Designing a minibinder for an Rrf2 family transcriptional regulator

The target, an Rrf2 family transcriptional regulator from Verrucomicrobiales, has this sequence: MQIGKTAQNAIAVMSYLAECYRDDQGLVSSQNVANARILSKPLAAKILTTLSQAGYVRGSTGPGGGYALAKKPEDIRFIDVVHCFEVKNQIMQCPFGHGWCGNHDPCPMHDEIERMTEEMQHFLESNHFGAFVESGSSSKRPDPQES

The starting binder has this sequence: HHHDDDFDLSPDEFRRLLREFKGLMEDFDRRHGLSFRDFQKMINDFMKKHGLNDNQQQFFNFLFMRFFIEKRR

Backbone model:
Amino acid sequence: MQIGKTAQNAIAVMSYLAECYRDDQGLVSSQNVANARILSKPLAAKILTTLSQAGYVRGSTGPGGGYALAKKPEDIRFIDVVHCFEVKNQIMQCPFGHGWCGNHDPCPMHDEIERMTEEMQHFLESNHFGAFVESGSSSKRPDPQES
Amino acid sequence: HHHDDDFDLSPDEFRRLLREFKGLMEDFDRRHGLSFRDFQKMINDFMKKHGLNDNQQQFFNFLFMRFFIEKRR
Repeated sequence: MQIGKTAQNAIAVMSYLAECYRDDQGLVSSQNVANARILSKPLAAKILTTLSQAGYVRGSTGPGGGYALAKKPEDIRFIDVVHCFEVKNQIMQCPFGHGWCGNHDPCPMHDEIERMTEEMQHFLESNHFGAFVESGSSSKRPDPQES
Repeated sequence: HHHDDDFDLSPDEFRRLLREFKGLMEDFDRRHGLSFRDFQKMINDFMKKHGLNDNQQQFFNFLFMRFFIEKRR
């Protein structure tokens, strides 16, 4: 299984919110999230909205609004976030494209890709955002709201 | 199902990309203090350098994310 680009970005967003949770920061803006994870503000806002609707993020829009984790970081697995953005109808493509395995005898890379896919699934199931709480990434100053 | 995409990645090209990617990650591992954002920039440059399509980009983005998380444990 390959995870989609939006789901990968959502994991990056959640990792930033977990770091902010560790540092006892209050709500952070969608712009702060976008800057921290090299996303456009519209994309960061859309991801945050989806995560909020799923119950992993809390907060409000508007002046003085912002976002924070709604649950303890250790209670949110990476796979939980992926499921918020998984496209059920998407046909997964082999990295070699073109139906390579369907047109030839199975090549050695088919088994390698299948193994990597299984490792990906196990990684997502086995890790949670508490990993971003335990040790010092660069501190993020809380930025008091300014009018 | 069939795909008539002229940009198919051969097994040999895939192995070369994997070797280059692993070398890039090892170089980053030797540098202390780099942020998630710095790793993102490096991986974006790698994918752009090789003109990867969306499926290939998703694959290498996942490998990057796994590498970054495993180093923080």

All structures and binding effects described here are computed predictions, not measurements.

1. What happens when the binder's third helix takes M65W and F68W? Prediction: the modelled interaction is about as strong as before, and the starting design stays. Originally, M65 lies against target Q8 and I11, and F68 against target F132. The variant cannot be placed reliably, so how the larger tryptophans would fit is unknown.

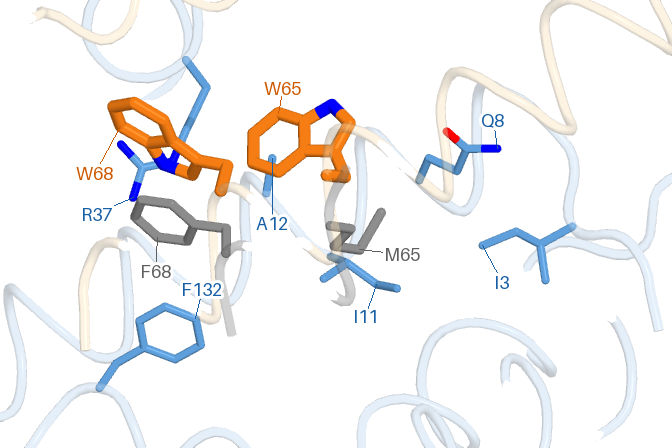
M65W and F68W near target Q8, I11 and F132, with old side chains gray, new ones orange and target residues blue. Here and below, any dashes link polar atoms that lie close in one sampled model; a bond that most other predictions lack is treated as absent in the text.

2. How does the binder fare with H3D in its opening loop and I69R in the third helix? Prediction: it is a poorer predicted binder. H3 has no lasting contact, whereas I69 sits against target F78, F123 and F132. Arginine's charge plausibly suits this aromatic patch badly, although the variant's pose is too uncertain to show it.

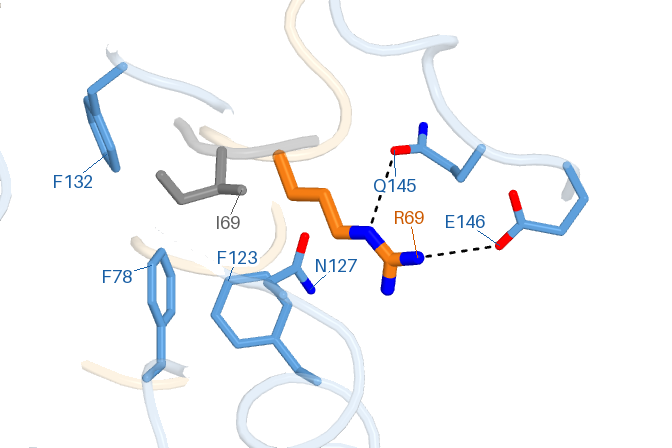
I69R with target F78, F123 and F132.

3. What about L18M in the first helix and R37K in the second? Prediction: the modelled interaction gets weaker. Binder L18 only grazes target M116, while R37 hydrogen-bonds to the backbone of target N35 and rests on I38. Both mutations are chemically mild, and without a dependable pose the contacts cannot explain the loss.

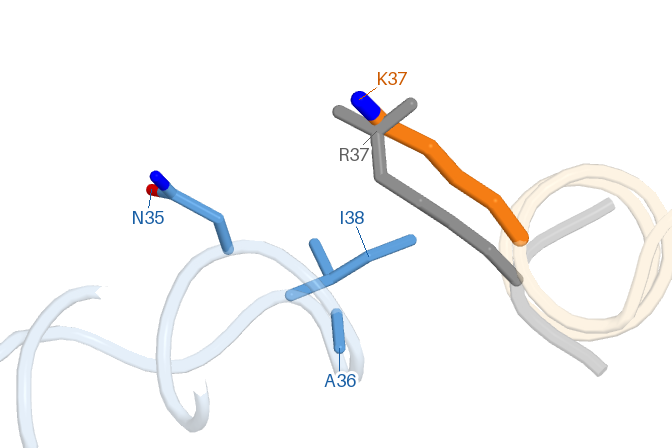
R37K beside target N35, A36 and I38, with the variant overlaid on the earlier design's pose.

4. What do Q56L and R66S, both in the third helix, do? Prediction: they make a poorer predicted binder. Q56 brushes target P95, and R66 forms a salt bridge with target E119 while lying along F123. Serine has neither arginine's charge nor its reach, which may matter, but the new contacts are unresolved.

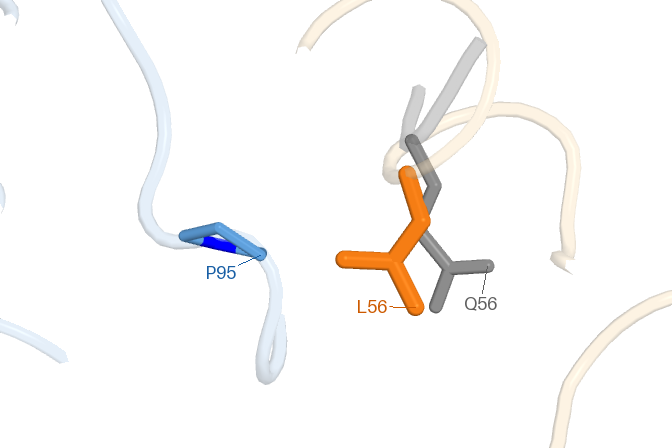
Q56L beside target P95.

5. How does Q58R combined with R66A compare? Prediction: again the modelled interaction gets weaker. The backbone of binder Q58 originally hydrogen-bonds to target Q8. Alanine at 66 could not keep the salt bridge to target E119, but with no trustworthy pose, either mutation could be responsible.

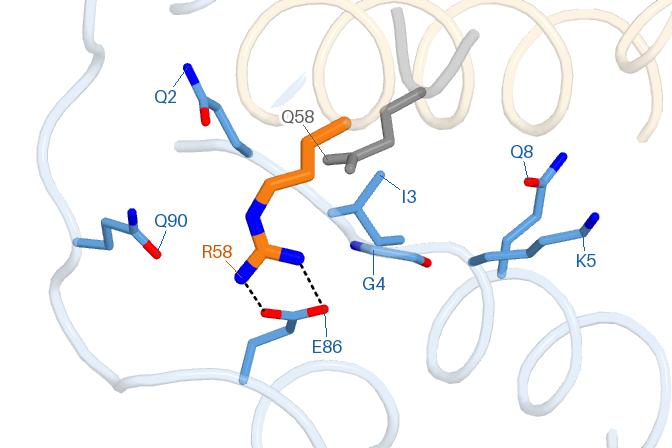
Q58R near target Q2, I3, K5 and Q8.

6. What follows from F36E in the second helix and I69E in the third? Prediction: this variant is a poorer predicted binder. F36 rests on target A12 and R37, and I69 on the target's phenylalanine patch. The variant's placement is uncertain, but burying carboxylates where nonpolar groups sat would probably be costly, since they must shed their surrounding water.

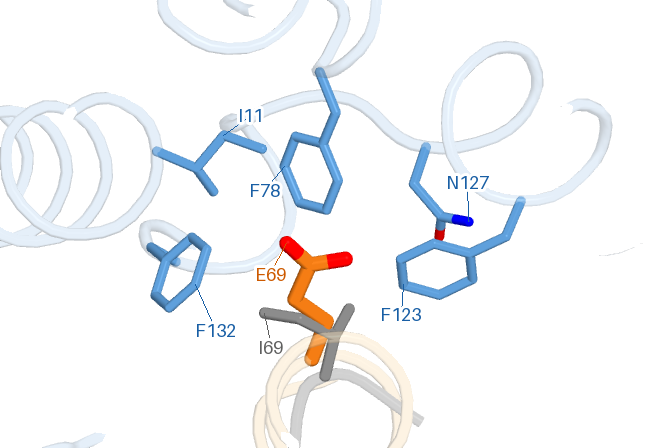
I69E near target F78, F123 and F132, with the variant overlaid on the earlier design's pose.

7. What is the effect of the neighboring mutations R66D and E70I? Prediction: the modelled interaction gets weaker, leaving the starting design as the best so far. Binder E70 has no consistent partner. Aspartate at 66 would put a negative charge where arginine paired with target E119, so repulsion is possible, though no reliable pose confirms it.

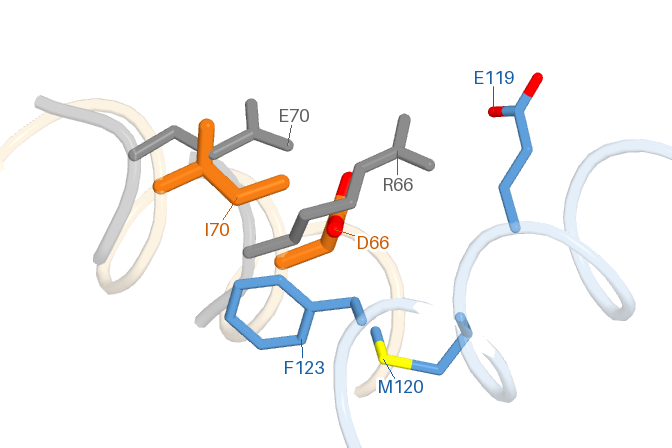
R66D and E70I with target E119, M120 and F123.

8. What happens with S10T in the opening loop and M65L in the third helix? Prediction: the modelled interaction gets much stronger, and both mutations are carried forward. Position 10 loses its faint touch on target F96. L65 keeps methionine's contact with target I11 and trades Q8 for F78 and F123, while binder F59 gains target P95. A compact, branched side chain seems to fit this hydrophobic surface well, although M65L is not tested alone.

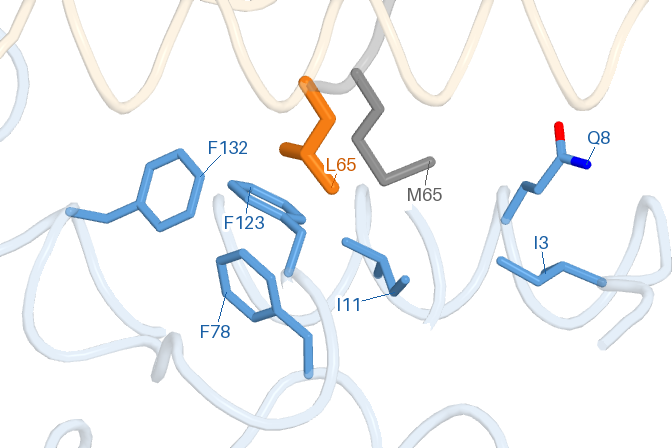
M65L among target Q8, I11, F78 and F123.

9. On this new background, how do N44W in the second helix and Q58N in the third perform? Prediction: they give a poorer predicted binder. N44 grazes target I38, but W44 finds no stable partner. The shorter N58 keeps the hydrogen bond Q58 now makes to the backbone of target I3, swaps Q2 for G4 and adds a backbone bond to Q8. Binder N61 loses its own bond to target Q8. With gains and losses mixed, the cause is unclear.

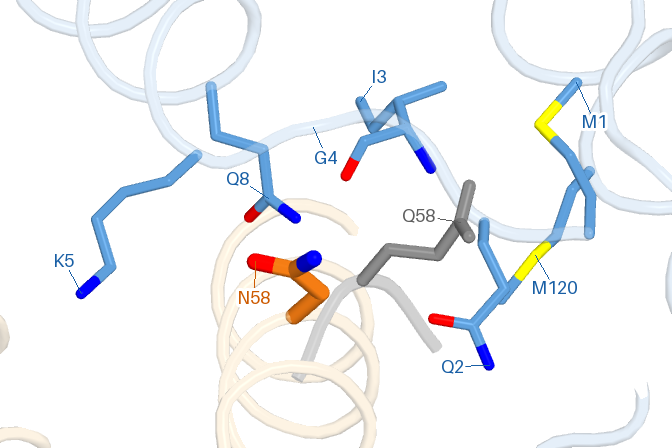
Q58N with target Q2, I3, G4 and Q8.

10. What about I43F in the second helix together with I69V? Prediction: the result is a better predicted binder and becomes the best design so far. F43 just reaches target Q8, where isoleucine had no regular contact. V69 keeps target F78, F123 and A131 but lets go of F132. Binder Q40 and N61 lose hydrogen bonds to target R37 and Q8, respectively. The contacts do not explain the gain, though valine preserves the nonpolar character that arginine and glutamate removed.

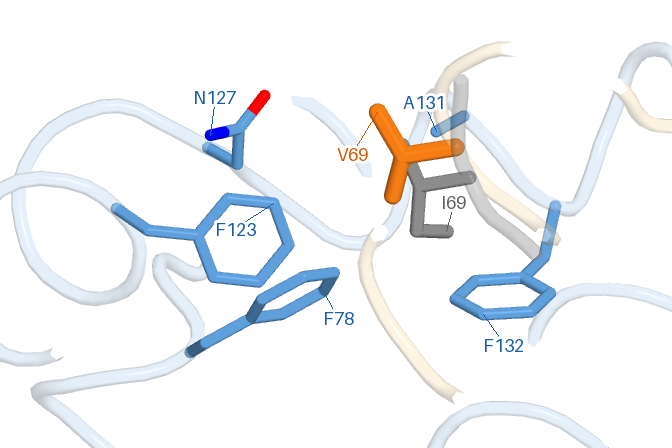
I69V with target F78, F123, A131 and F132.

11. What does F7H in the opening loop do when paired with R37K? Prediction: the modelled interaction is essentially unchanged, and neither mutation is kept. Position 7 has no settled contact either way. Like arginine, K37 hydrogen-bonds to the backbone of target N35 and lies against A36 and I38. Lysine appears acceptable here, hinting that L18M or the different background accounts for variant 3.

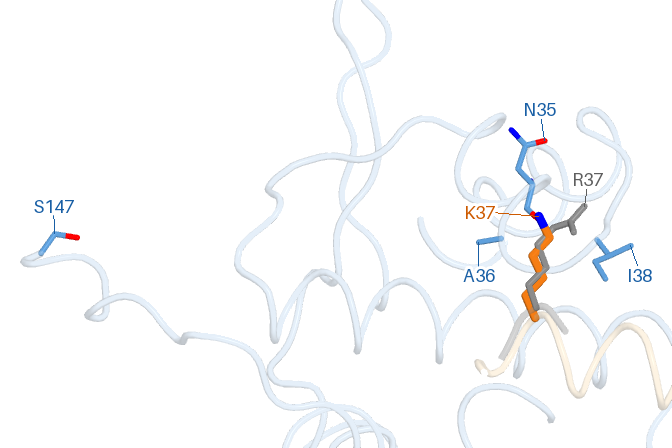
R37K beside target N35, A36 and I38.

12. How does the binder respond to F14V in the first helix and F62Y in the third? Prediction: the modelled interaction gets much weaker. V14 keeps target F96 but exchanges M116 for M109. Y62 keeps target M120 and F123 but loses E119. Binder R15 also loses a salt bridge to target E112, and N55 a hydrogen bond to target Q2. Valine may leave space unfilled, or tyrosine's hydroxyl may sit poorly among nonpolar neighbors; the pair cannot separate these explanations.

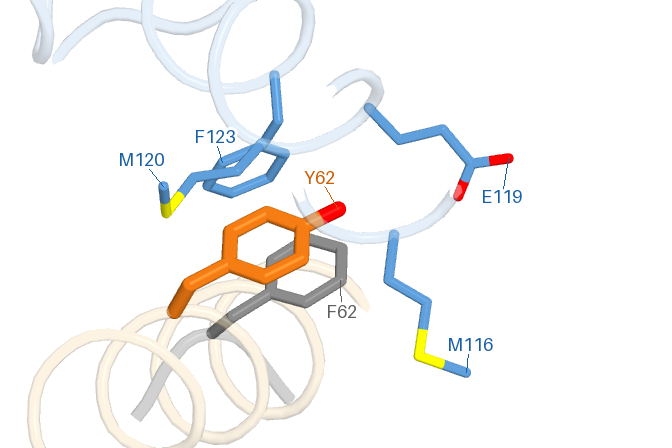
F62Y with target M116, E119, M120 and F123.

13. What comes of N44Y with R66K? Prediction: the modelled strength stays about level, so the best design so far stands. Y44 hydrogen-bonds to target N9 and rests on I38, which asparagine only skimmed. K66 lies on target F123 just as R66 does, and neither shows a salt bridge to E119 here. An added hydrogen bond need not help, perhaps because it replaces bonds to water.

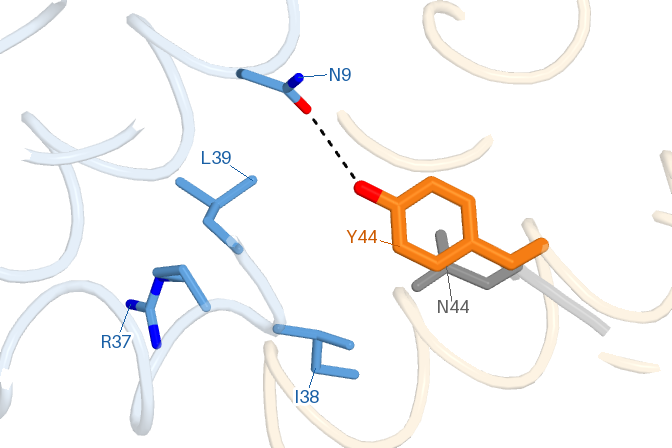
N44Y near target N9, R37 and I38.

14. How do L9V in the opening loop and N61F in the third helix compare? Prediction: the modelled interaction gets stronger, and both join the best design so far. Position 9 only grazes target F96 before and after. N61 touches target Q8, whereas F61 covers both Q8 and I11. The ring probably extends the hydrophobic surface beside binder L65, though L9V may contribute.

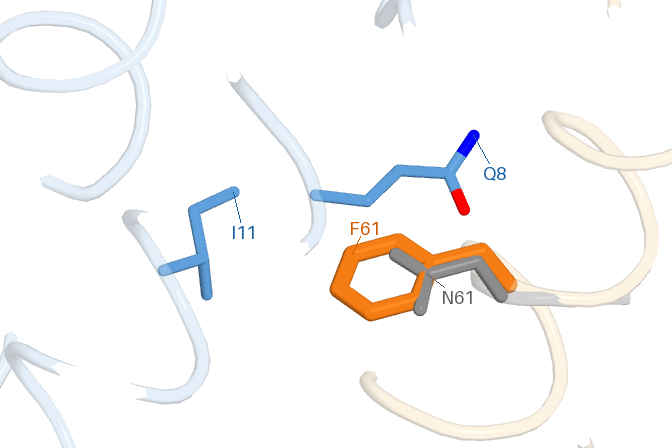
N61F against target Q8 and I11.

15. What happens when the third helix takes N55K and R66K? Prediction: it is neither a better nor a poorer predicted binder, and the mutations are dropped. Position 55 moves its hydrogen bond from target Q2 to Q93 and stays against P95. K66 again retains target F123. Exchanging one polar partner for another appears to be an even trade.

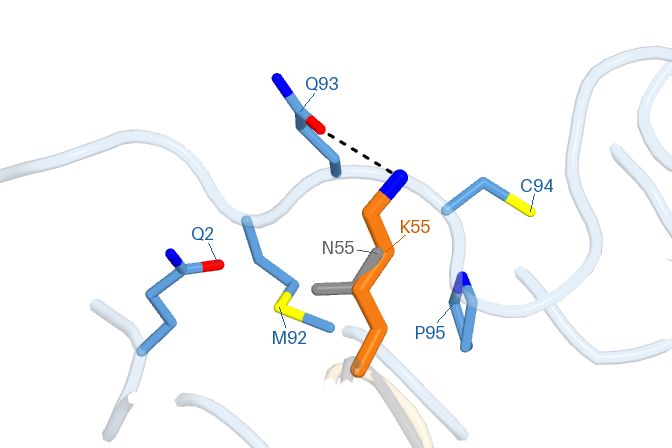
N55K with target Q2, Q93 and P95.

16. What about F59Y and F61P in the same helix? Prediction: the modelled interaction hardly changes, and the pair is not adopted. Y59 keeps target M116, trades I113 for M120 and hydrogen-bonds to T117. P61 keeps target Q8 but loses I11, which binder F36 now touches. Proline usually strains a helix, so gains elsewhere may mask a cost, but the ring at 61 is apparently not indispensable.

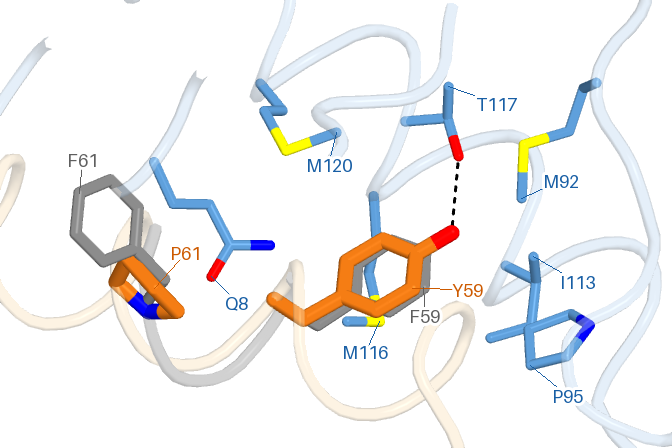
F59Y and F61P with target Q8, I113, M116, T117 and M120.

17. How does N44Y fare alongside D4H in the opening loop? Prediction: modelled binding remains about the same, and neither is retained. Position 4 has no persistent contact with either side chain. Y44 again engages target N9 and I38, and binder Q40 regains its hydrogen bond to the backbone of target R37, without evident benefit.

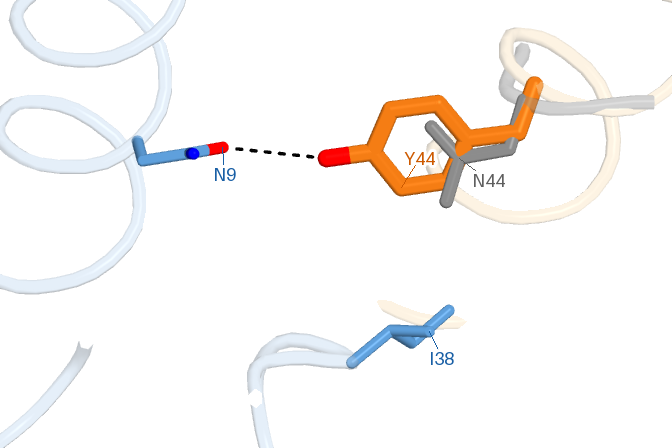
N44Y beside target N9 and I38.

18. And what if N44Y is paired with the loop mutation D5G? Prediction: the modelled interaction holds steady, so this pair is also left out. Position 5 has no steady partner before or after. Y44 repeats its contacts with target N9 and I38, and binder D54 gains a salt bridge to target K5. These polar additions seem to contribute little overall.

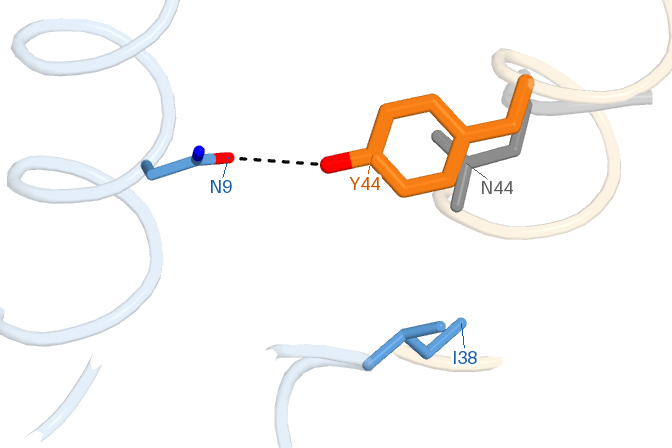
N44Y with target N9 and I38.

The best design overall is variant 14, carrying L9V, S10T, I43F, N61F, M65L and I69V. It is a much better predicted binder than the start, with a confidently modelled interface.

Its sequence is: HHHDDDFDVTPDEFRRLLREFKGLMEDFDRRHGLSFRDFQKMFNDFMKKHGLNDNQQQFFFFLFLRFFVEKRR

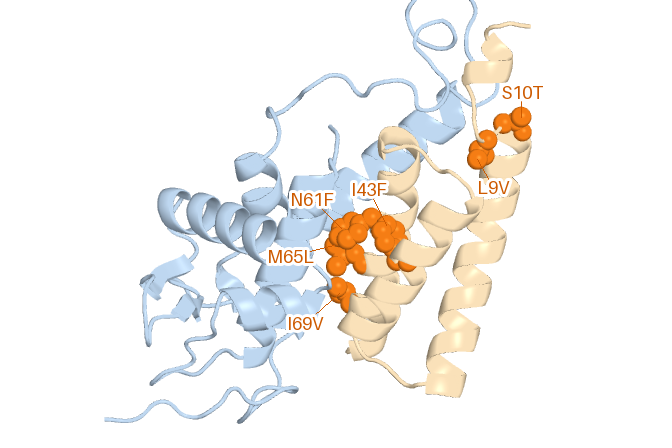
The final complex, with the target pale blue, the binder pale orange and side chains that differ from the start as orange spheres.

The predictions favor a hydrophobic face on the binder's third helix: leucine at 65 against target I11, F78 and F123, and valine at 69 against target F78, F123 and A131. Phenylalanines surround them, with binder F59 on target I113 and M116, F61 on Q8 and I11, F62 on M120 and F123, and F68 on F132. Positions 59 and 61 show some tolerance. From the other helices, binder F14 covers target F96 and M109, and F36 meets target A12, R37 and F132.

Around this core, the predictions favor long, positive side chains at binder 37 and 66, where arginine and lysine both serve. Binder Q58 bonds to the backbone of target I3, and binder R15 pairs with target E112. They argue against charge at 69, glutamate at 36, short or acidic residues at 66, and F14V combined with F62Y, while extra polar contacts at 44 bring no clear gain. Because every mutation comes paired with another, these preferences for single positions remain inferences.